The binder covered a stretch of β-sheet on Immunity protein 10 from Pseudomonas, along with neighbouring loops and a short helix rich in acidic residues.

Target sequence: MDNKFTAICFNSSREEDALIVGFADSHDEPSEFIILQRSDEIDDQDEDLGQDTYYVEVGSPGVAGYGGLKKVEIFVDKVVFSFVEAYGWVQSLNSVQVNISSSVVESEEIFLALNDVFMGEVTLLRY

Starting binder, a 68-residue minibinder: MSEEEYEREVRSAMRQIRLTARMLEAAGVDEAIVQEVLDLAERVARGEIAIDEAMRRARRIWFSELSN

Predicted complex (target, then binder):
């Protein structure tokens, strides 16, 4: 499954060693979104369960989990998230394409935020 | 869903919702709104709201208050 939506909002929130980055099709009632998150509060149970990495939440088809991205490609007017084939929580989702205007957010800002979430664990390309 | 799996999802949801609330507070968002988000985490802990519904509400508030 390949999902595509147009985001009219982007947000990047940072507090201490935690970060939330998000794209959504609406400010008030988002039906399509993708959120990427990283937090430093990790215990032994989180590590044993694979929760010591970045978190991803996709509004459609409504799945979420830790890890699972193969690569992310940032263009001037879109970002393409490609998932590892048959990865647990990812199920049949192959990619999410977020169309987003540079008037909402510049591609450099997207790159910097995602780089901080991924910490080198995901191939992150900027075109 | 196993009991262990459910408890893991509850803990993960509570952590993420509380982080969202912390981000809102740090950004100077009205304390009543911050408390609304914190209440979602407690309701998840008590089983009073479905995990996915609580997450949806918390993320809706986050996008509404902080997005470009």
């Amino acid at each position: 499954m390949d999902n595509k939506f147009t985001a009219i909002c982007f947000n990047s929130s940072r507090e201490e060693d935690a970060l939330i980055v998000g794209f959504a099709d609406s400010h008030d009632e988002p039906s399509e979104f993708i959120i990427l998150q990283r937090s430093d509060e990790i215990d032994d149970q989180d590590e044993d369960l694979g929760q010591d990495t970045y978190y991803v939440e996709v509004g459609s088809p409504g799945v979420a989990g830790y890890g699972g991205l193969k690569k992310v490609e940032i263009f001037v007017d879109k970002v393409v998230f490609s998932f590892v084939e048959a990865y647990g929580w990812v199920q049949s989702l192959n990619s999410v394409q977020v169309n987003i205007s540079s008037s909402v957010v510049e591609s450099e800002e997207i790159f910097l935020a995602l780089n901080d979430v991924f910490m080198g664990e995901v191939t992150l390309l900027r075109y | 869903m196993s009991e262990e799996e459910y408890e893991r999802e509850v803990r993960s949801a509570m952590r993420q919702i509380r982080l969202t609330a912390r981000m809102l507070e740090a950004a100077g968002v009205d304390e009543a709104i911050v408390q609304e988000v914190l209440d979602l985490a407690e309701r998840v802990a008590r089983g009073e709201i479905a995990i996915d519904e609580a997450m949806r509400r918390a993320r809706r508030i986050w996008f509404s208050e902080l997005s470009n």

All structures and binding effects described here were computational predictions, not measurements. The binder met the target mainly through its first and third helices. Each design made one replacement in the current lead, initially the starting binder, and was compared with it.

The first design put phenylalanine in place of the binder's Leu19, which lay in the first helix against the target's Ala18, Ile20 and Gln37. This was predicted to be harmful. No reliable model of the complex emerged, perhaps because the ring fitted poorly in leucine's space.

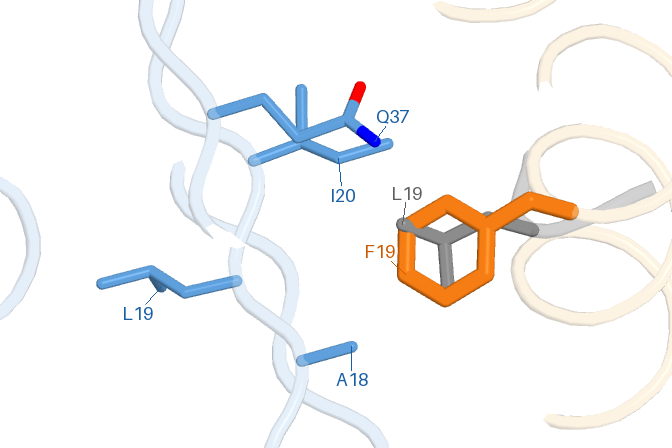
Phenylalanine in place of binder Leu19 near target Ala18, Ile20 and Gln37, with the old side chain gray, the new one orange and target residues blue. The close-ups each come from a single predicted structure, whose polar contacts are dashed; only those that persist from model to model count as bonds in the text.

Asparagine was tried in place of the binder's Gln16, a first-helix residue that leaned on and hydrogen-bonded to the target's Tyr55. The replacement was predicted to be helpful, and this design became the current lead. Asn16 bonded to the target's Gln37 instead, suggesting that the shorter amide was well placed for that partner.

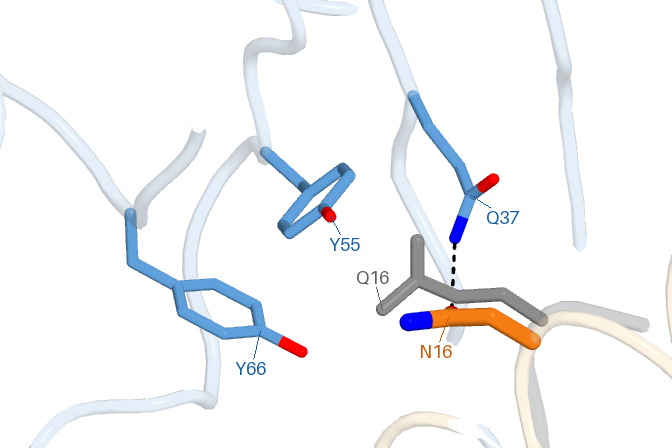
Asparagine in place of binder Gln16, with target Gln37, Tyr55 and Tyr66.

Farther along that helix, the binder's Met23 lay across the target's Ser13, Arg14, Glu15, Ala18 and Ile20. Leucine in its place was predicted to be harmful. It kept most of these neighbours, though not Ala18, and its branched shape may have suited the surface less well.

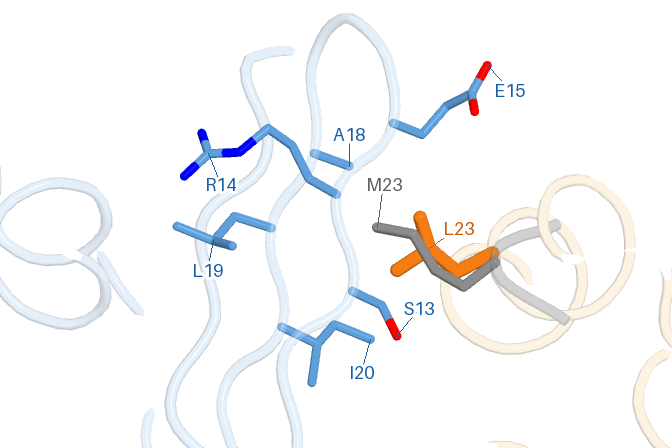
Leucine in place of binder Met23, with target Ser13, Arg14, Glu15, Ala18 and Ile20.

Next came valine in place of Ser67, which, in the binder's tail, touched the target's Cys9 and hydrogen-bonded to its His27. The prediction was that this was harmless but brought no gain. Valine rested on the target's Cys9 and Asn11, possibly trading the hydrogen bond for packing. The current lead kept serine.

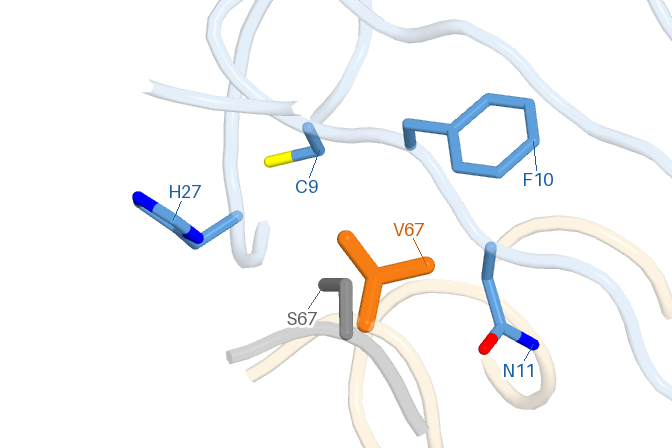
Valine in place of binder Ser67, with target Cys9, Asn11 and His27.

Phenylalanine went in place of Ser64, a residue of the binder's third helix that hydrogen-bonded to the target's Asp28 and, backbone to backbone, to its His27. This was predicted to be neutral and was not kept. The ring lay against the same residues, and the backbone bond survived, which probably explained the tolerance.

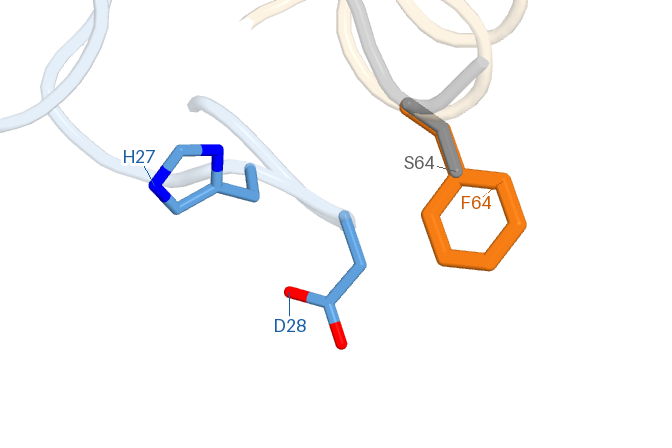
Phenylalanine in place of binder Ser64, with target His27 and Asp28.

Another design had aspartate in place of the binder's Asn16, the hydrogen-bond partner of the target's Gln37. It was predicted to be very harmful, and the binder could not be placed with confidence. Aspartate matches asparagine in size, so the likely causes were the lost hydrogen-bond donor and a negative charge facing an acidic target.

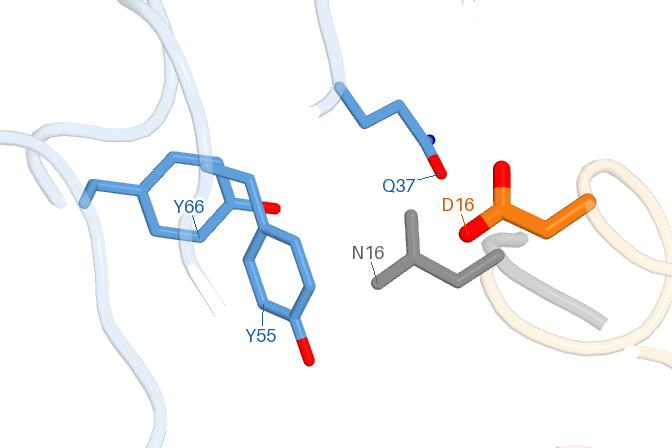
Aspartate in place of binder Asn16, with target Gln37, Tyr55 and Tyr66.

In the binder's first helix, Arg15 formed a salt bridge with the target's Asp46. Glutamine in its place was predicted to be harmful. The uncharged side chain only grazed the target's Asp46 and Gln51, which pointed to a need for positive charge here.

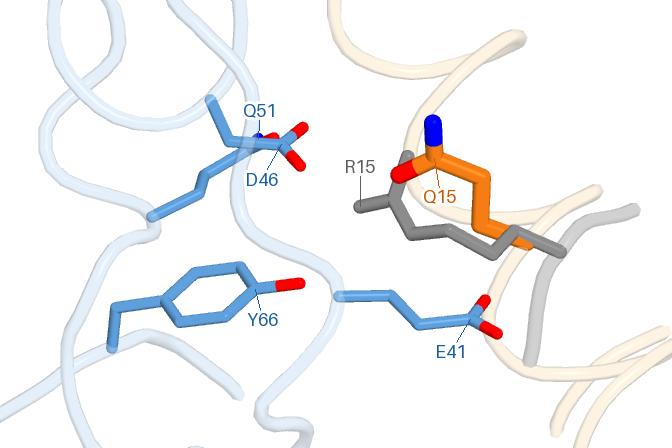
Glutamine in place of binder Arg15, with target Asp46 and Gln51.

Glycine was put in place of the binder's third-helix Trp62, whose rings covered the target's Asn11, Ser12, Ser13, Ile20, Val21, Gly22 and Ile35 and hydrogen-bonded to that Ser13. The predicted effect was severely harmful, with no dependable binding arrangement. Glycine presumably left this patch of sheet uncovered and may also have loosened the helix.

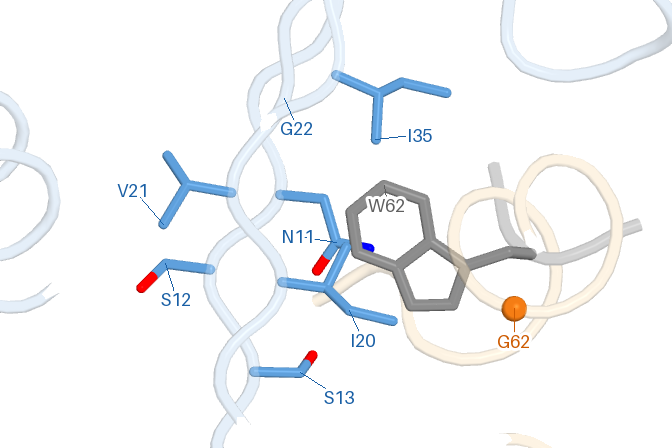
Glycine in place of binder Trp62, with target Asn11, Ser13, Ile20, Gly22 and Ile35.

The binder's Arg22, in the first helix, made salt bridges with the target's Asp17 and Glu41. Tyrosine in its place was predicted to be harmful. The ring found no lasting partner, probably because it offered no charge to these acidic residues.

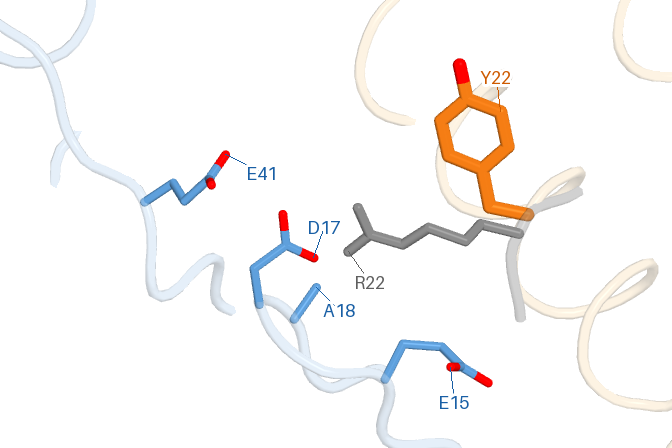
Tyrosine in place of binder Arg22, with target Glu15, Asp17 and Glu41.

Alanine in place of the binder's Ser67 removed the hydroxyl from a residue that met the target's Cys9 and His27. This was predicted to be harmless, though no improvement, and serine stayed. Alanine retained only the Cys9 contact. As with valine, the bond to His27 appeared dispensable.

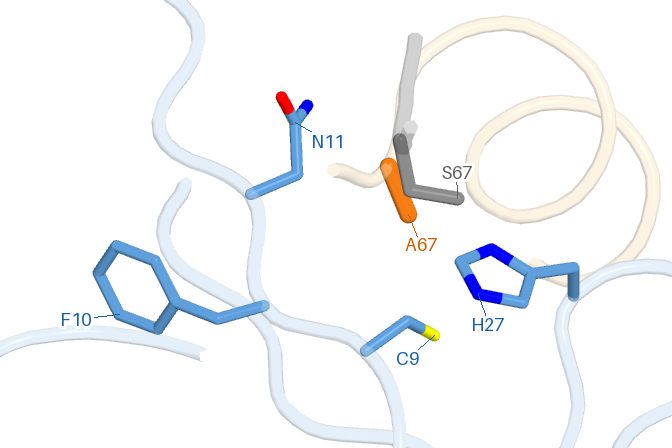
Alanine in place of binder Ser67, with target Cys9 and His27.

Leucine was then tried in place of Phe63, which reached from the binder's third helix to the target's Cys9, Gly22, Phe23, Ala24, Phe33 and Ile35. The replacement was predicted to be strongly harmful. Leucine touched only the target's Pro30, Phe33 and Ile35, and the binder's Arg59 lost its salt bridge to the target's Glu57. A broad, flat ring seemed necessary to fill this hydrophobic site.

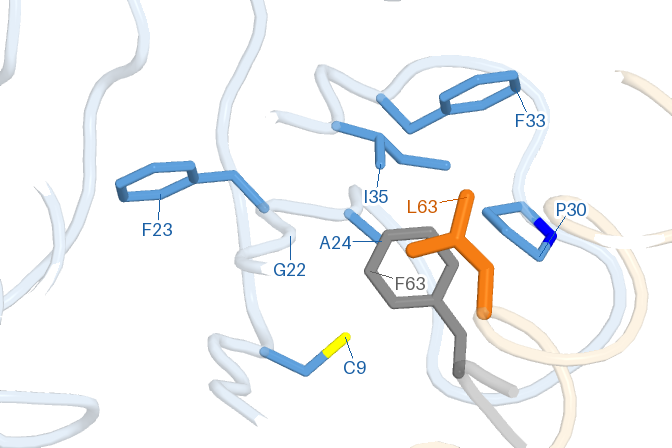
Leucine in place of binder Phe63, with target Cys9, Gly22, Ala24, Pro30, Phe33 and Ile35.

With tyrosine in place of the binder's Met23, which spanned the target's Ser13 to Glu15, Ala18 and Ile20, the predicted effect was harmful. Tyrosine kept those contacts and added a hydrogen bond to the backbone of the target's Leu19. However, the binder's own Leu19 lost the target's Ile20, and its Arg59 lost a bond to the target's Gln37, so the large ring may have disturbed the surrounding fit.

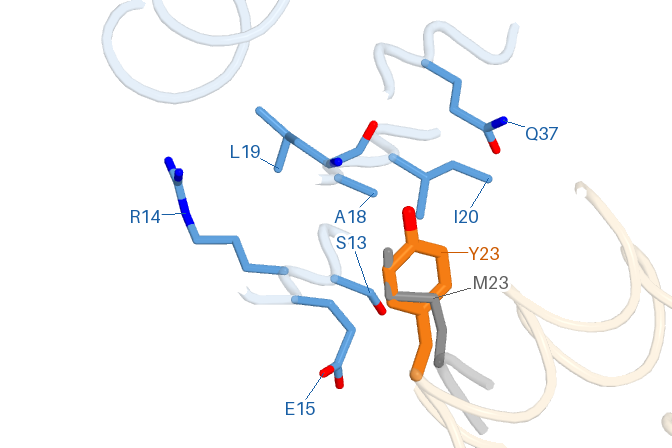
Tyrosine in place of binder Met23, with target Ser13, Glu15, Leu19, Ile20 and Gln37.

Histidine was also tried in place of the binder's Met23, over the same target patch around Ser13 and Ile20. It was predicted to be neutral, and methionine was retained. Histidine gave up the target's Ala18, as leucine had, so that loss alone could not explain leucine's result. Its compact ring gained a hydrogen bond to the target's Ser13, which may have compensated.

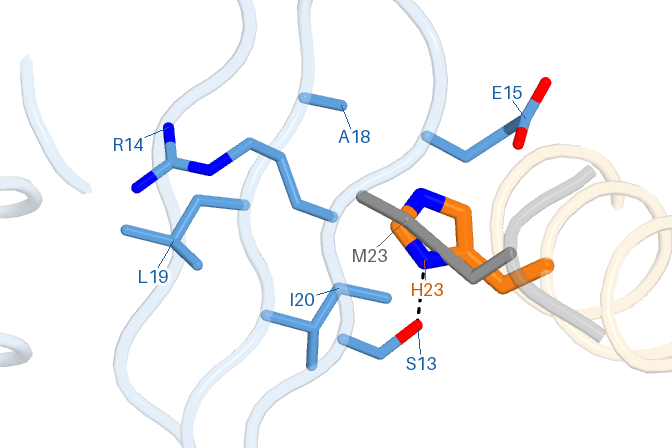
Histidine in place of binder Met23, with target Ser13, Arg14, Glu15 and Ile20.

A further design carried isoleucine in place of the binder's Phe63, the ring seated among the target's Cys9, Ala24, Phe33 and Ile35. This was predicted to be very harmful and yielded no trustworthy complex. Together with leucine, it suggested that hydrophobicity was insufficient without the ring's size and shape.

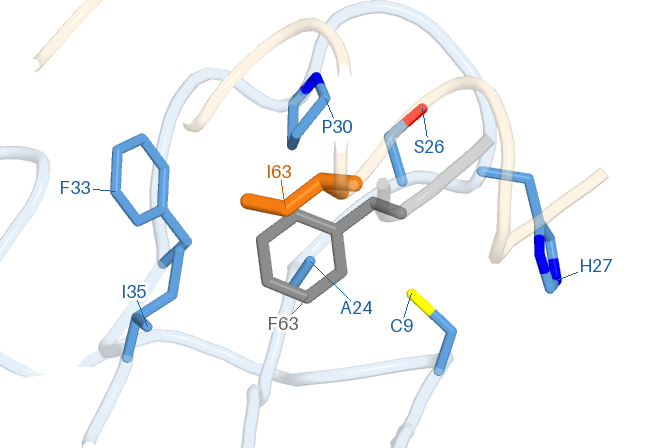
Isoleucine in place of binder Phe63, with target Cys9, Ala24, Phe33 and Ile35.

Aspartate in place of the binder's Arg15 reversed the charge that had paired with the target's Asp46. A harmful effect was predicted. The salt bridge gave way to neighbouring negative charges, which probably repelled each other.

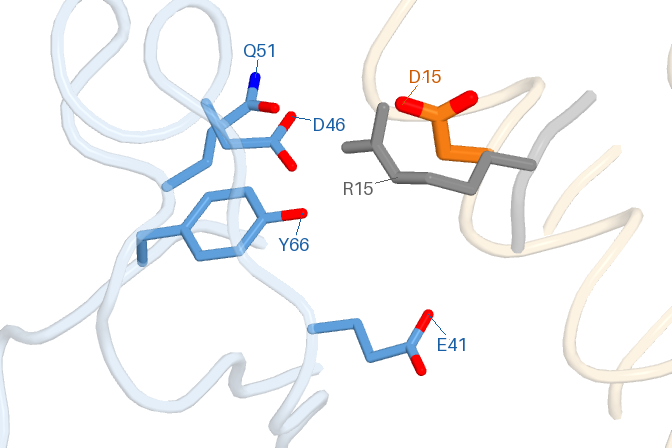
Aspartate in place of binder Arg15, with target Glu41, Asp46 and Gln51.

Glutamate in place of the binder's Arg15 offered a longer acid to the same partner, the target's Asp46. It was likewise predicted to be harmful. Its charge sat near the target's Asp43 and Asp46. Since neutral glutamine also fell short, the missing salt bridge was the likeliest common cause.

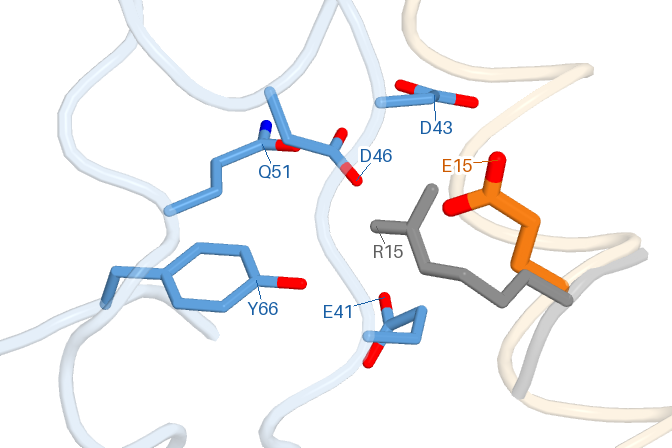
Glutamate in place of binder Arg15, with target Asp43 and Asp46.

Tyrosine went in place of the binder's Trp62, which covered the target's sheet around Asn11, Ile20, Gly22 and Ile35 and bonded to its Ser13. This was predicted to be very helpful, and the design became the current lead. Tyrosine covered less, but hydrogen-bonded to the target's Asn11 and the backbone of its Gly22. The binder's Arg11 also gained salt bridges to the target's Asp43 and Asp46. Keeping a ring while adding better-placed polar bonds may have seated the whole binder more favorably.

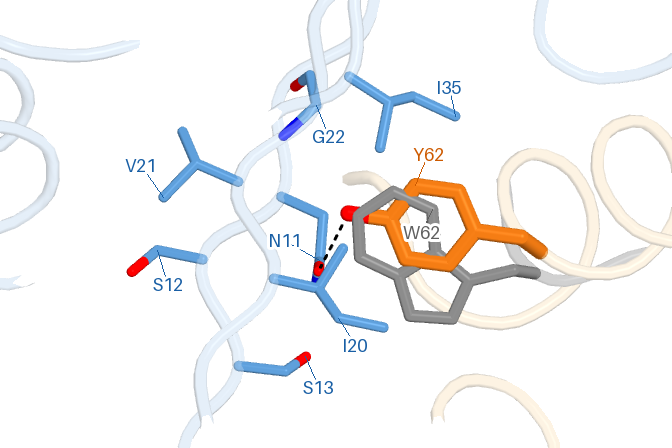
Tyrosine in place of binder Trp62, with target Asn11, Ser13, Ile20, Gly22 and Ile35.

Isoleucine was put in place of the binder's Leu19, which now touched the target's Ile20 and Gln37. The replacement was predicted to be harmful. Isoleucine met the target's Ala18 and Ile20 but not its Gln37, while the binder's Arg22 switched from the target's Glu15 and Asp40 to its Asp17. Given phenylalanine's earlier result, the site seemed to prefer leucine's particular shape.

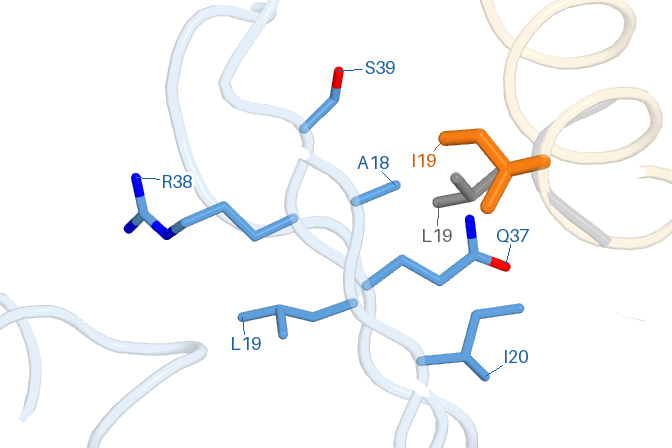
Isoleucine in place of binder Leu19, with target Ala18, Ile20 and Gln37.

The best design overall carried asparagine in place of Gln16 and tyrosine in place of Trp62. It was predicted to be far better than the starting binder, and its interface was modelled with confidence.

Its sequence: MSEEEYEREVRSAMRNIRLTARMLEAAGVDEAIVQEVLDLAERVARGEIAIDEAMRRARRIYFSELSN

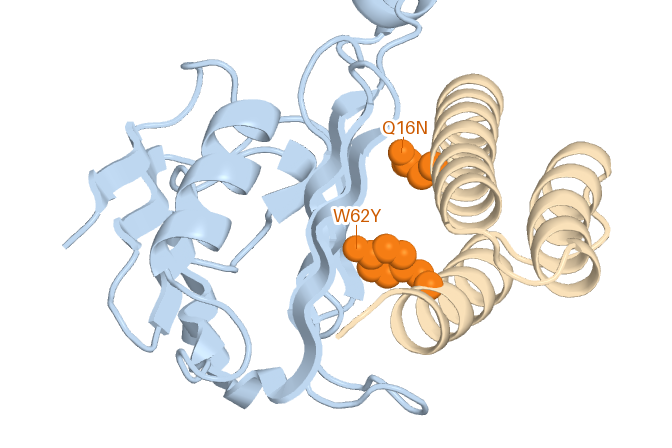
The whole final complex, with the target pale blue, the binder pale orange and the side chains that differ from the start as orange spheres.

The predictions favored a binder with aromatic rings on the target's sheet: phenylalanine at binder position 63, against the target's Ala24, Phe33 and Ile35, and tyrosine at 62, bonded to its Asn11 and Gly22. In the binder's first helix, they favored asparagine at 16 for the target's Gln37, leucine at 19 on its Ile20, and methionine or histidine at 23 beside its Ser13. Arginines at binder positions 15 and 22 suited the target's acidic rim. Those at 11, 59 and 60 also formed salt bridges but were never varied, while positions 64 and 67 tolerated the replacements tried.

The binder changes to avoid, by these predictions, were removing the ring at 62 or 63, placing an acid at 15 or 16, and giving up the positive charge at 15 or 22. Phenylalanine or isoleucine at 19 and leucine or tyrosine at 23 were also disfavored.